Side-chain swaps in a nanobody against the molybdopterin synthase sulfur carrier subunit

The target is the sulfur carrier subunit of molybdopterin synthase from Pseudomonadota, a small protein that delivers sulfur during molybdenum cofactor biosynthesis. The site covers a helical face bearing acidic and hydrophobic side chains, a neighboring strand and the surrounding loops.

Target sequence: MIHVKFFASVRERVGIGEMSLPMPEGGATVADILALAEGEAGVVLQGAHLLAAVNLRHVPFSDVVRDGDEVAFFPPVTGG

Starting nanobody: EVQLVESGGGVVQPGGSLRLSCAASGFTSAINTMYWYRQAAGIERELIASIFSGGFTKYVKSVKGRFTISRDNSENTMYLQMNSLRAEDTGLYYCAKREIYPSDGGPGAYGIEIYWGQGTLVTVSS

Modelled complex:
């Protein structure tokens, strides 16, 4: 399972603070995990500006996610 | 300029088949998640199929087993093969593409946009 968390304005738009996703076959990037989370929540984060962290470490969206990872999405500090 | 162009819509009898195409151009992101949506009269646009960067696919229950989403990566073209069509499948079919781009909201920040085609009409009637 991949554990996904949303904070601040991202949490408000998604409507929930966290979810768990099955690990996709063949692996997944952070960008893939976000797209899966949007689909599960029934939202599209159009116009959002996001940062991502994997296990509390800031990462680019191209980084690979491993089974059991915690993936967090949150807005940049200056974008309230 | 980013562009999504759908084609392949038309009139077909119940039980028939159609294949929709969506040509994507002008996108700068390496992320290649694309969608098919449909809109019946008087109803909000509905996501029906997704294809993700890793190539796996997801469908809503009403089309699963009848529709197949696929992609030709060499030409940036997405397809929707629609089999066993029913009257309830009538509607305007849109392709959509998610773009993720570096933003100026700080180091490592990304913006997210969804782009839409104009739609292609599918009519299933006897």

All structures and binding outcomes here are computed, not measured. Numbering runs sequentially along each chain and follows no antibody scheme.

In the starting model, the nanobody's CDR2 lies against the helical face, while CDR3 pairs backbone to backbone with target Gly47, Ala48 and Leu50. Each candidate makes swaps in the best nanobody so far, called the template, and is compared with it.

1. I114S replaces a CDR3 isoleucine that rests against target Val44 and Gln46 and forms a backbone hydrogen bond to the latter. Scoring the swap predicts poorer binding, so the starting design remains the template. The candidate cannot be placed reliably on the target, but serine is plausibly too small and polar to supply the same packing.

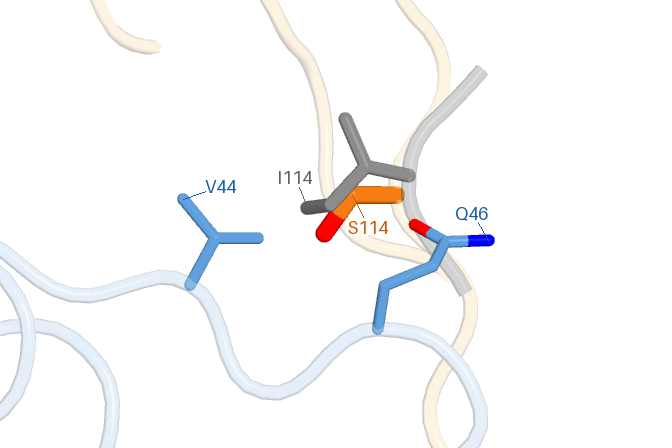
I114S beside target Val44 and Gln46, with the old side chain in gray, the new one in orange and target residues in blue. Here and below, any dashes link polar atoms that lie close in one sampled model; the discussion ignores those that don't recur across predictions.

2. Y101P+A109F alters Tyr101, which grazes target His49, and Ala109, which sits against target Leu51. The predicted effect on binding is a reduction, and the template stays. No dependable model of the complex emerges. Proline may distort CDR3, or phenylalanine may be too bulky for the alanine's place.

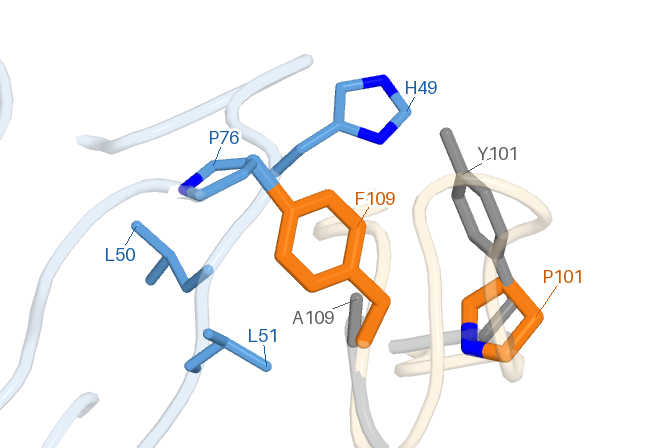
A109F and Y101P with target His49, Leu50, Leu51 and Pro76.

3. I31T+Y35F+R98L changes three residues facing the helix. Ile31 touches target Ala31, Tyr35 brushes target Ala35 and Glu38, and Arg98 lies along target Leu34 and Ala35 while forming a salt bridge with Glu38. The set seems to diminish predicted affinity sharply and is dropped. Losing the charge pair is a reasonable suspect, although there is no trustworthy structure and the other swaps may contribute.

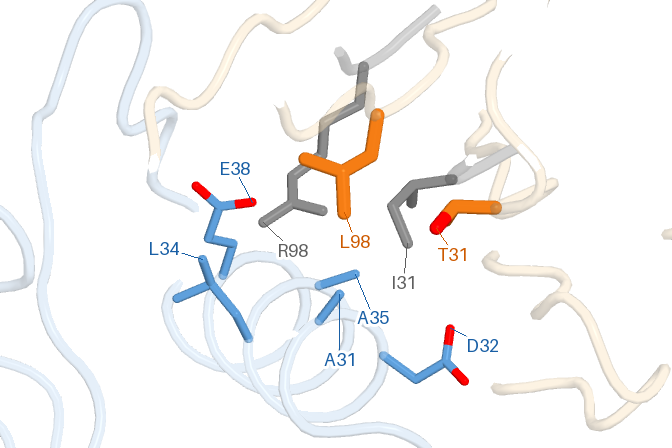
R98L and I31T with target Ala31, Leu34, Ala35 and Glu38.

4. R98Q+D104S+I114S replaces the arginine paired with target Glu38, an aspartate with no lasting contact, and the isoleucine on target Val44 and Gln46. Following these swaps, the target is expected to be bound far worse than by the template, which stays. Placement is again uncertain. I114S is already unfavorable alone, and neutral glutamine probably adds to the cost because it cannot form a salt bridge.

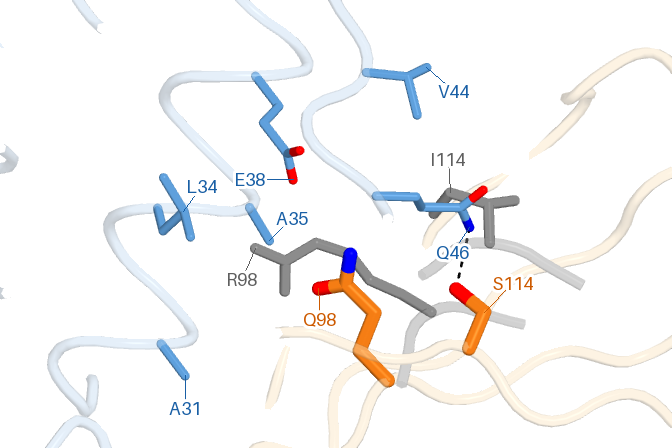
R98Q and I114S with target Leu34, Glu38, Val44 and Gln46.

5. G54A+S103I+G111R enlarges three residues that only skim the target: Gly54 at target Asp32, Ser103 at His49, and Gly111 at Ala48 and His49. Predicted binding after these swaps is stronger, and the candidate becomes the template. Ala54 makes a backbone hydrogen bond to target Asp32, while Ile103 and Arg111 both lean on target His49. Elsewhere, binder Phe56 gains contact with target Ala28, and binder Ile114 stops packing against Gln46. Covering the histidine ring with longer side chains may help, though no single swap can take the credit.

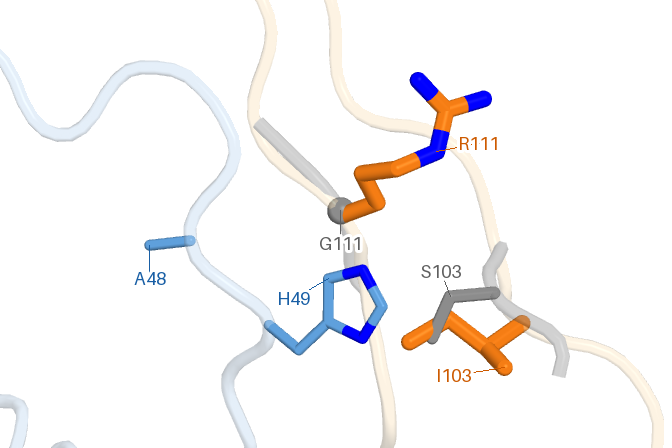
G111R and S103I with target Ala48 and His49.

6. G108L adds a side chain to a CDR3 glycine that lightly touches target Leu50, Leu51, Ala52, Val59 and Phe61. The variant is predicted to leave the nanobody better able to bind, and it is carried forward. Leu108 settles against target His58, Val59 and Pro60. This lone swap accounts for the gain, probably by filling space beside a target loop that glycine leaves uncovered.

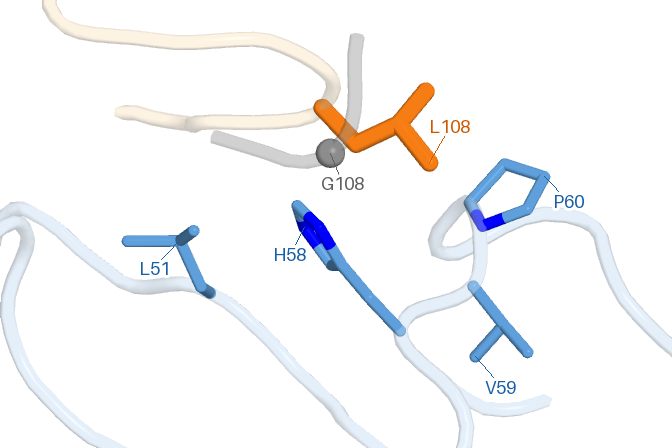
G108L with target Leu51, His58, Val59 and Pro60.

7. F52V+R98G+R111Y changes Phe52, which covers target Asp32, Ala35 and Leu36, and Arg111, which lies on target His49. It also removes Arg98, which in this template hydrogen bonds to the target's Ala31 backbone on top of its packing and salt bridge. Scoring predicts much poorer binding, so none is kept. The binding geometry is unresolved, but stripping large side chains from the helical face is a likely cause.

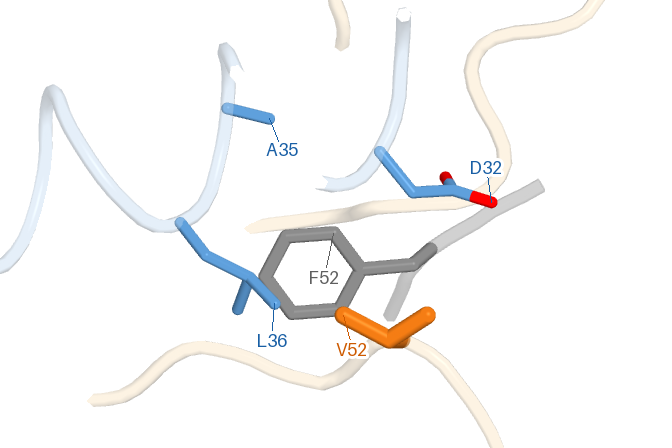
F52V with target Asp32, Ala35 and Leu36.

8. I114S returns on the current template, where Ile114 contacts target Val44 and makes a backbone hydrogen bond to Gln46. The computed effect is a reduction in binding, and isoleucine stays. Ser114 keeps the hydrogen bond but loses Val44, and binder Arg98 no longer rests on target Ala35. Together with candidate 1, this suggests that the hydrophobic side chain matters in its own right.

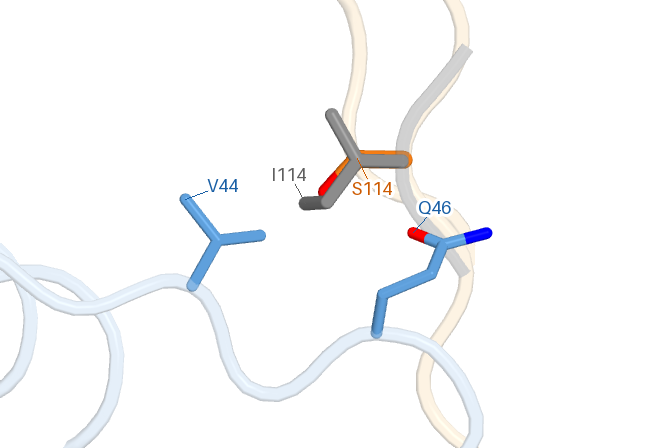
I114S with target Val44 and Gln46.

9. P107D+R111D puts aspartates in place of Pro107, which grazes target Leu51, and Arg111, which lies on target His49. The pair seems to diminish modelled affinity greatly and is discarded. Asp107 still only grazes Leu51, Asp111 trades packing for a hydrogen bond to His49, and binder Glu113 loses its bond to target Gln46. Short, charged side chains may cost more to desolvate than the new bond repays.

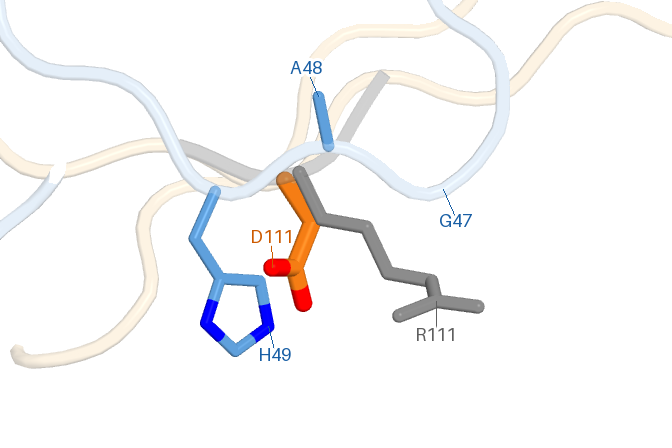
R111D with target Gly47, Ala48 and His49.

10. I31L+R111H changes the isoleucine on target Ala31 and the arginine on target His49. Following the swaps, the target is expected to be bound about as well as by the template, which is retained. Leu31 shifts to target Ser62, while His111 packs against target Gly47 and His49 and hydrogen bonds to the latter. Histidine may stand in for arginine because it preserves packing, although the two swaps could also offset each other.

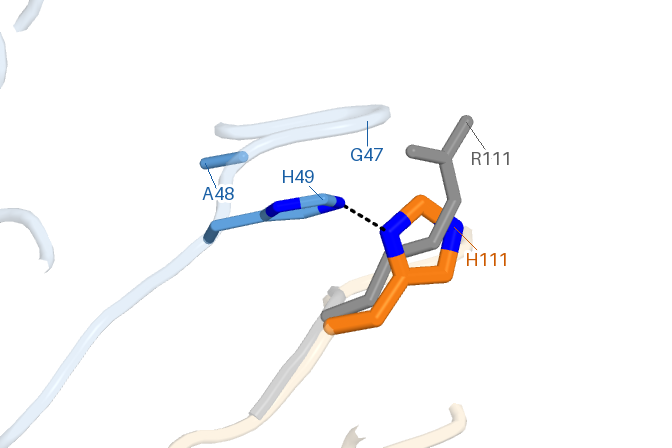
R111H with target Gly47, Ala48 and His49.

11. I31L+P107R again changes the isoleucine on target Ala31, now with the proline that skims target Leu51. Computed binding is stronger, and both swaps enter the template. Leu31 has no persistent contact, while Arg107 makes a backbone hydrogen bond to target His58. That bond is a tempting explanation, perhaps reflecting a loop freed from proline's constraint, but P107R is not tested alone.

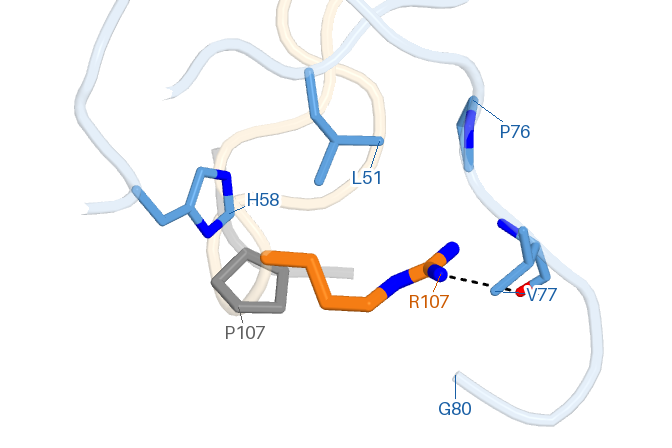
P107R with target Leu51, His58, Pro76, Val77 and Gly80.

12. I103F+L108I+Y110S alters Ile103 on target His49, Leu108 on target His58, Val59 and Pro60, and Tyr110. The tyrosine pairs its backbone with target Leu50, covers Pro60 and Phe61, and hydrogen bonds to the Phe61 backbone. The variant is predicted to be far less able to bind and is set aside. Phe103 still meets His49, but Ile108 leaves its loop and merely brushes target Leu51 and Pro76. Ser110 loses Pro60 and the bond to Phe61. Binder Ala109 gains target Pro76, while binder Thr33 loses target Ala35 and binder Ser53 loses a hydrogen bond to target Asp32. Uncovering the surface around Pro60 probably explains much of the drop.

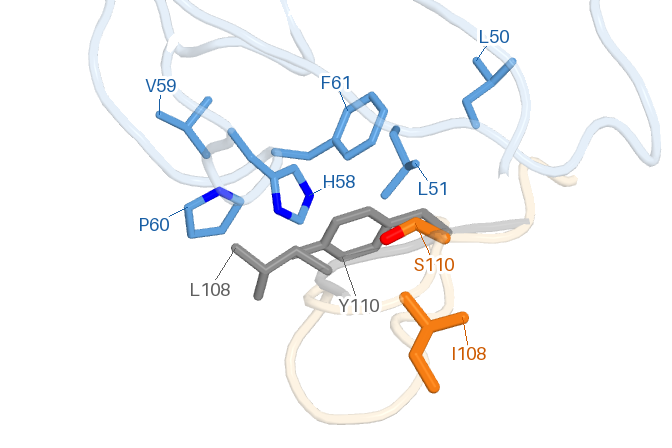
Y110S and L108I with target Leu50, His58, Val59, Pro60 and Phe61.

13. S53N+A109W enlarges Ser53, which bonds to target Asp32 through both backbone and side chain, and Ala109, which touches target Leu51. Scoring predicts poorer binding, so the template stands. Asn53 keeps only the backbone bond. Trp109 gives up Leu51 to pack against target His49 and Pro76, with a hydrogen bond to His49, and binder Thr33 loses target Ala35. Small residues may simply fit better here, even though tryptophan finds new partners.

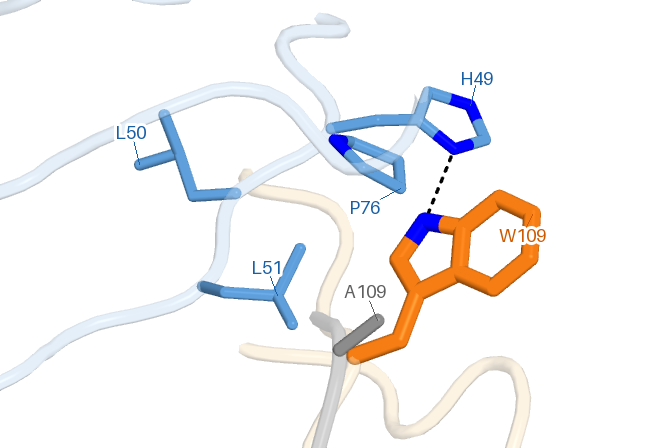
A109W with target His49, Leu50, Leu51 and Pro76.

14. F56K+R107K+I112V changes Phe56, which spans target Pro24, Ala28, Asp32 and Leu36, and Arg107, which bonds to target His58. It also shortens Ile112, which nestles among target Leu34, Leu45 and Leu50 while pairing its backbone with Gly47 and Ala48. The predicted effect is a large reduction in binding, and the set is dropped. Lys107 and Val112 preserve the backbone bonds, but Lys56 makes no stable contact and Val112 no longer reaches Leu34. Lost hydrophobic packing at either position could be responsible.

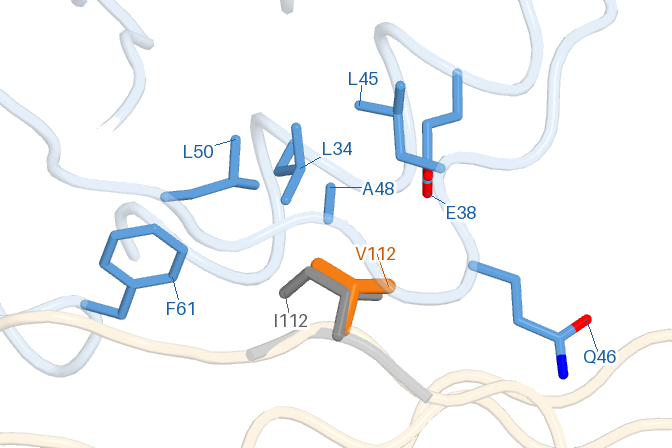
I112V with target Leu34, Leu45, Ala48 and Leu50.

15. Y110N+R111T+I112L rewrites the stretch along the target strand: the tyrosine on target Pro60 and Phe61, the arginine on His49, and the isoleucine in the leucine cluster. This seems to diminish predicted affinity severely, and the template is unchanged. Backbone pairing with the strand survives, and Thr111 contacts target Gly47 and His49. However, Asn110 loses Pro60 and the hydrogen bond to Phe61, and Leu112 misses target Leu45. Strand pairing apparently needs well-fitted side chains around it.

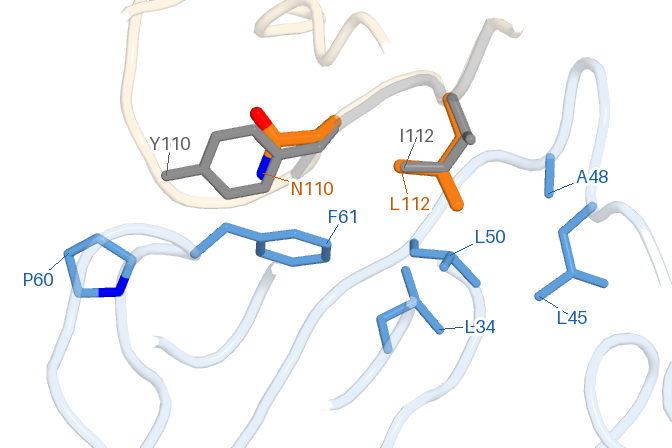
I112L and Y110N with target Leu34, Leu45, Leu50, Pro60 and Phe61.

16. F52Y+I112P changes the phenylalanine on target Asp32, Ala35 and Leu36, and the isoleucine that combines strand pairing with packing in the leucine cluster. Following these swaps, the target is expected to be bound far worse, so neither is adopted. Tyr52 keeps the same partners, but Pro112 loses target Leu34 and the backbone bond to Ala48. Binder Arg111 gains target Gly47, and binder Thr33 loses target Ala35. Proline has no amide hydrogen to donate, which makes it the likelier cause, though it is not isolated.

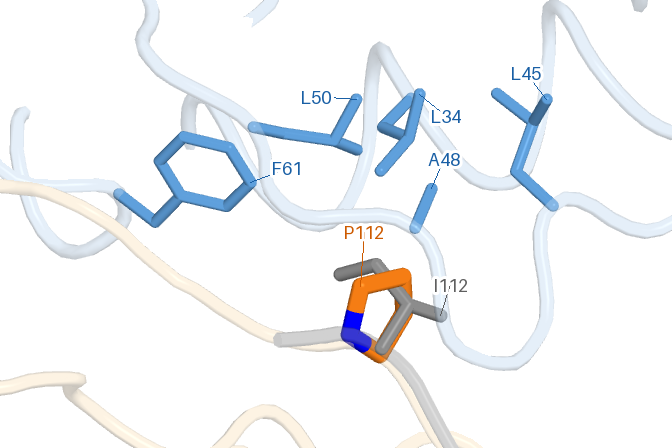
I112P with target Leu34, Leu45, Ala48, Leu50 and Phe61.

The best design overall is candidate 11, which carries I31L+G54A+S103I+P107R+G108L+G111R. It is predicted to bind far better than the starting nanobody, with moderate confidence in the modelled interface.

Final sequence: EVQLVESGGGVVQPGGSLRLSCAASGFTSALNTMYWYRQAAGIERELIASIFSAGFTKYVKSVKGRFTISRDNSENTMYLQMNSLRAEDTGLYYCAKREIYPIDGGRLAYRIEIYWGQGTLVTVSS

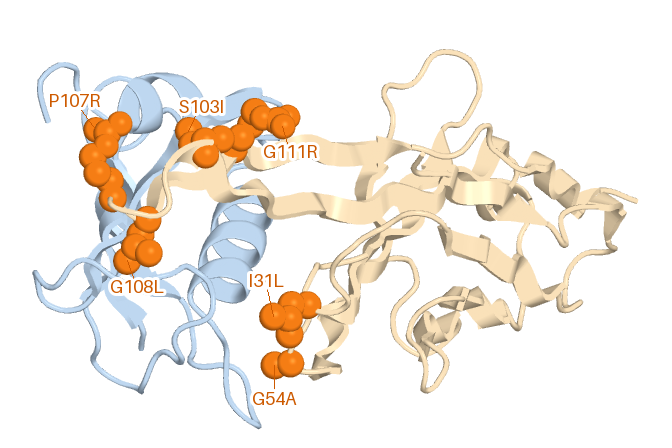
The final complex, with the target in pale blue, the nanobody in pale orange and side chains that differ from the start as orange spheres.

The predictions favor a CDR3 that pairs with the target strand through binder positions 110 and 112 and surrounds that pairing with hydrophobic packing. That means tyrosine at 110 over target Pro60 and Phe61, isoleucine at 112 among target Leu34, Leu45 and Leu50, leucine at 108 on the target's His58 to Pro60 loop, and isoleucine at 114 on target Val44. Only 108 and 114 are supported by single swaps. The better designs also cover target His49 from positions 103 and 111, keep alanine at 109, and reach target His58 with the backbone at 107.

On the helical face, the predictions favor aromatic rings at binder positions 52 and 56, small residues at 53 and 54 bonding to target Asp32, and Arg98 opposite target Glu38. Binder Lys58 pairs with target Glu40 but is never varied. The models disfavor combinations that remove the charge at 98, put aspartates at 107 and 111, add bulk at 109, shrink the aromatic contacts, or replace Ile112, even with close relatives such as valine and leucine.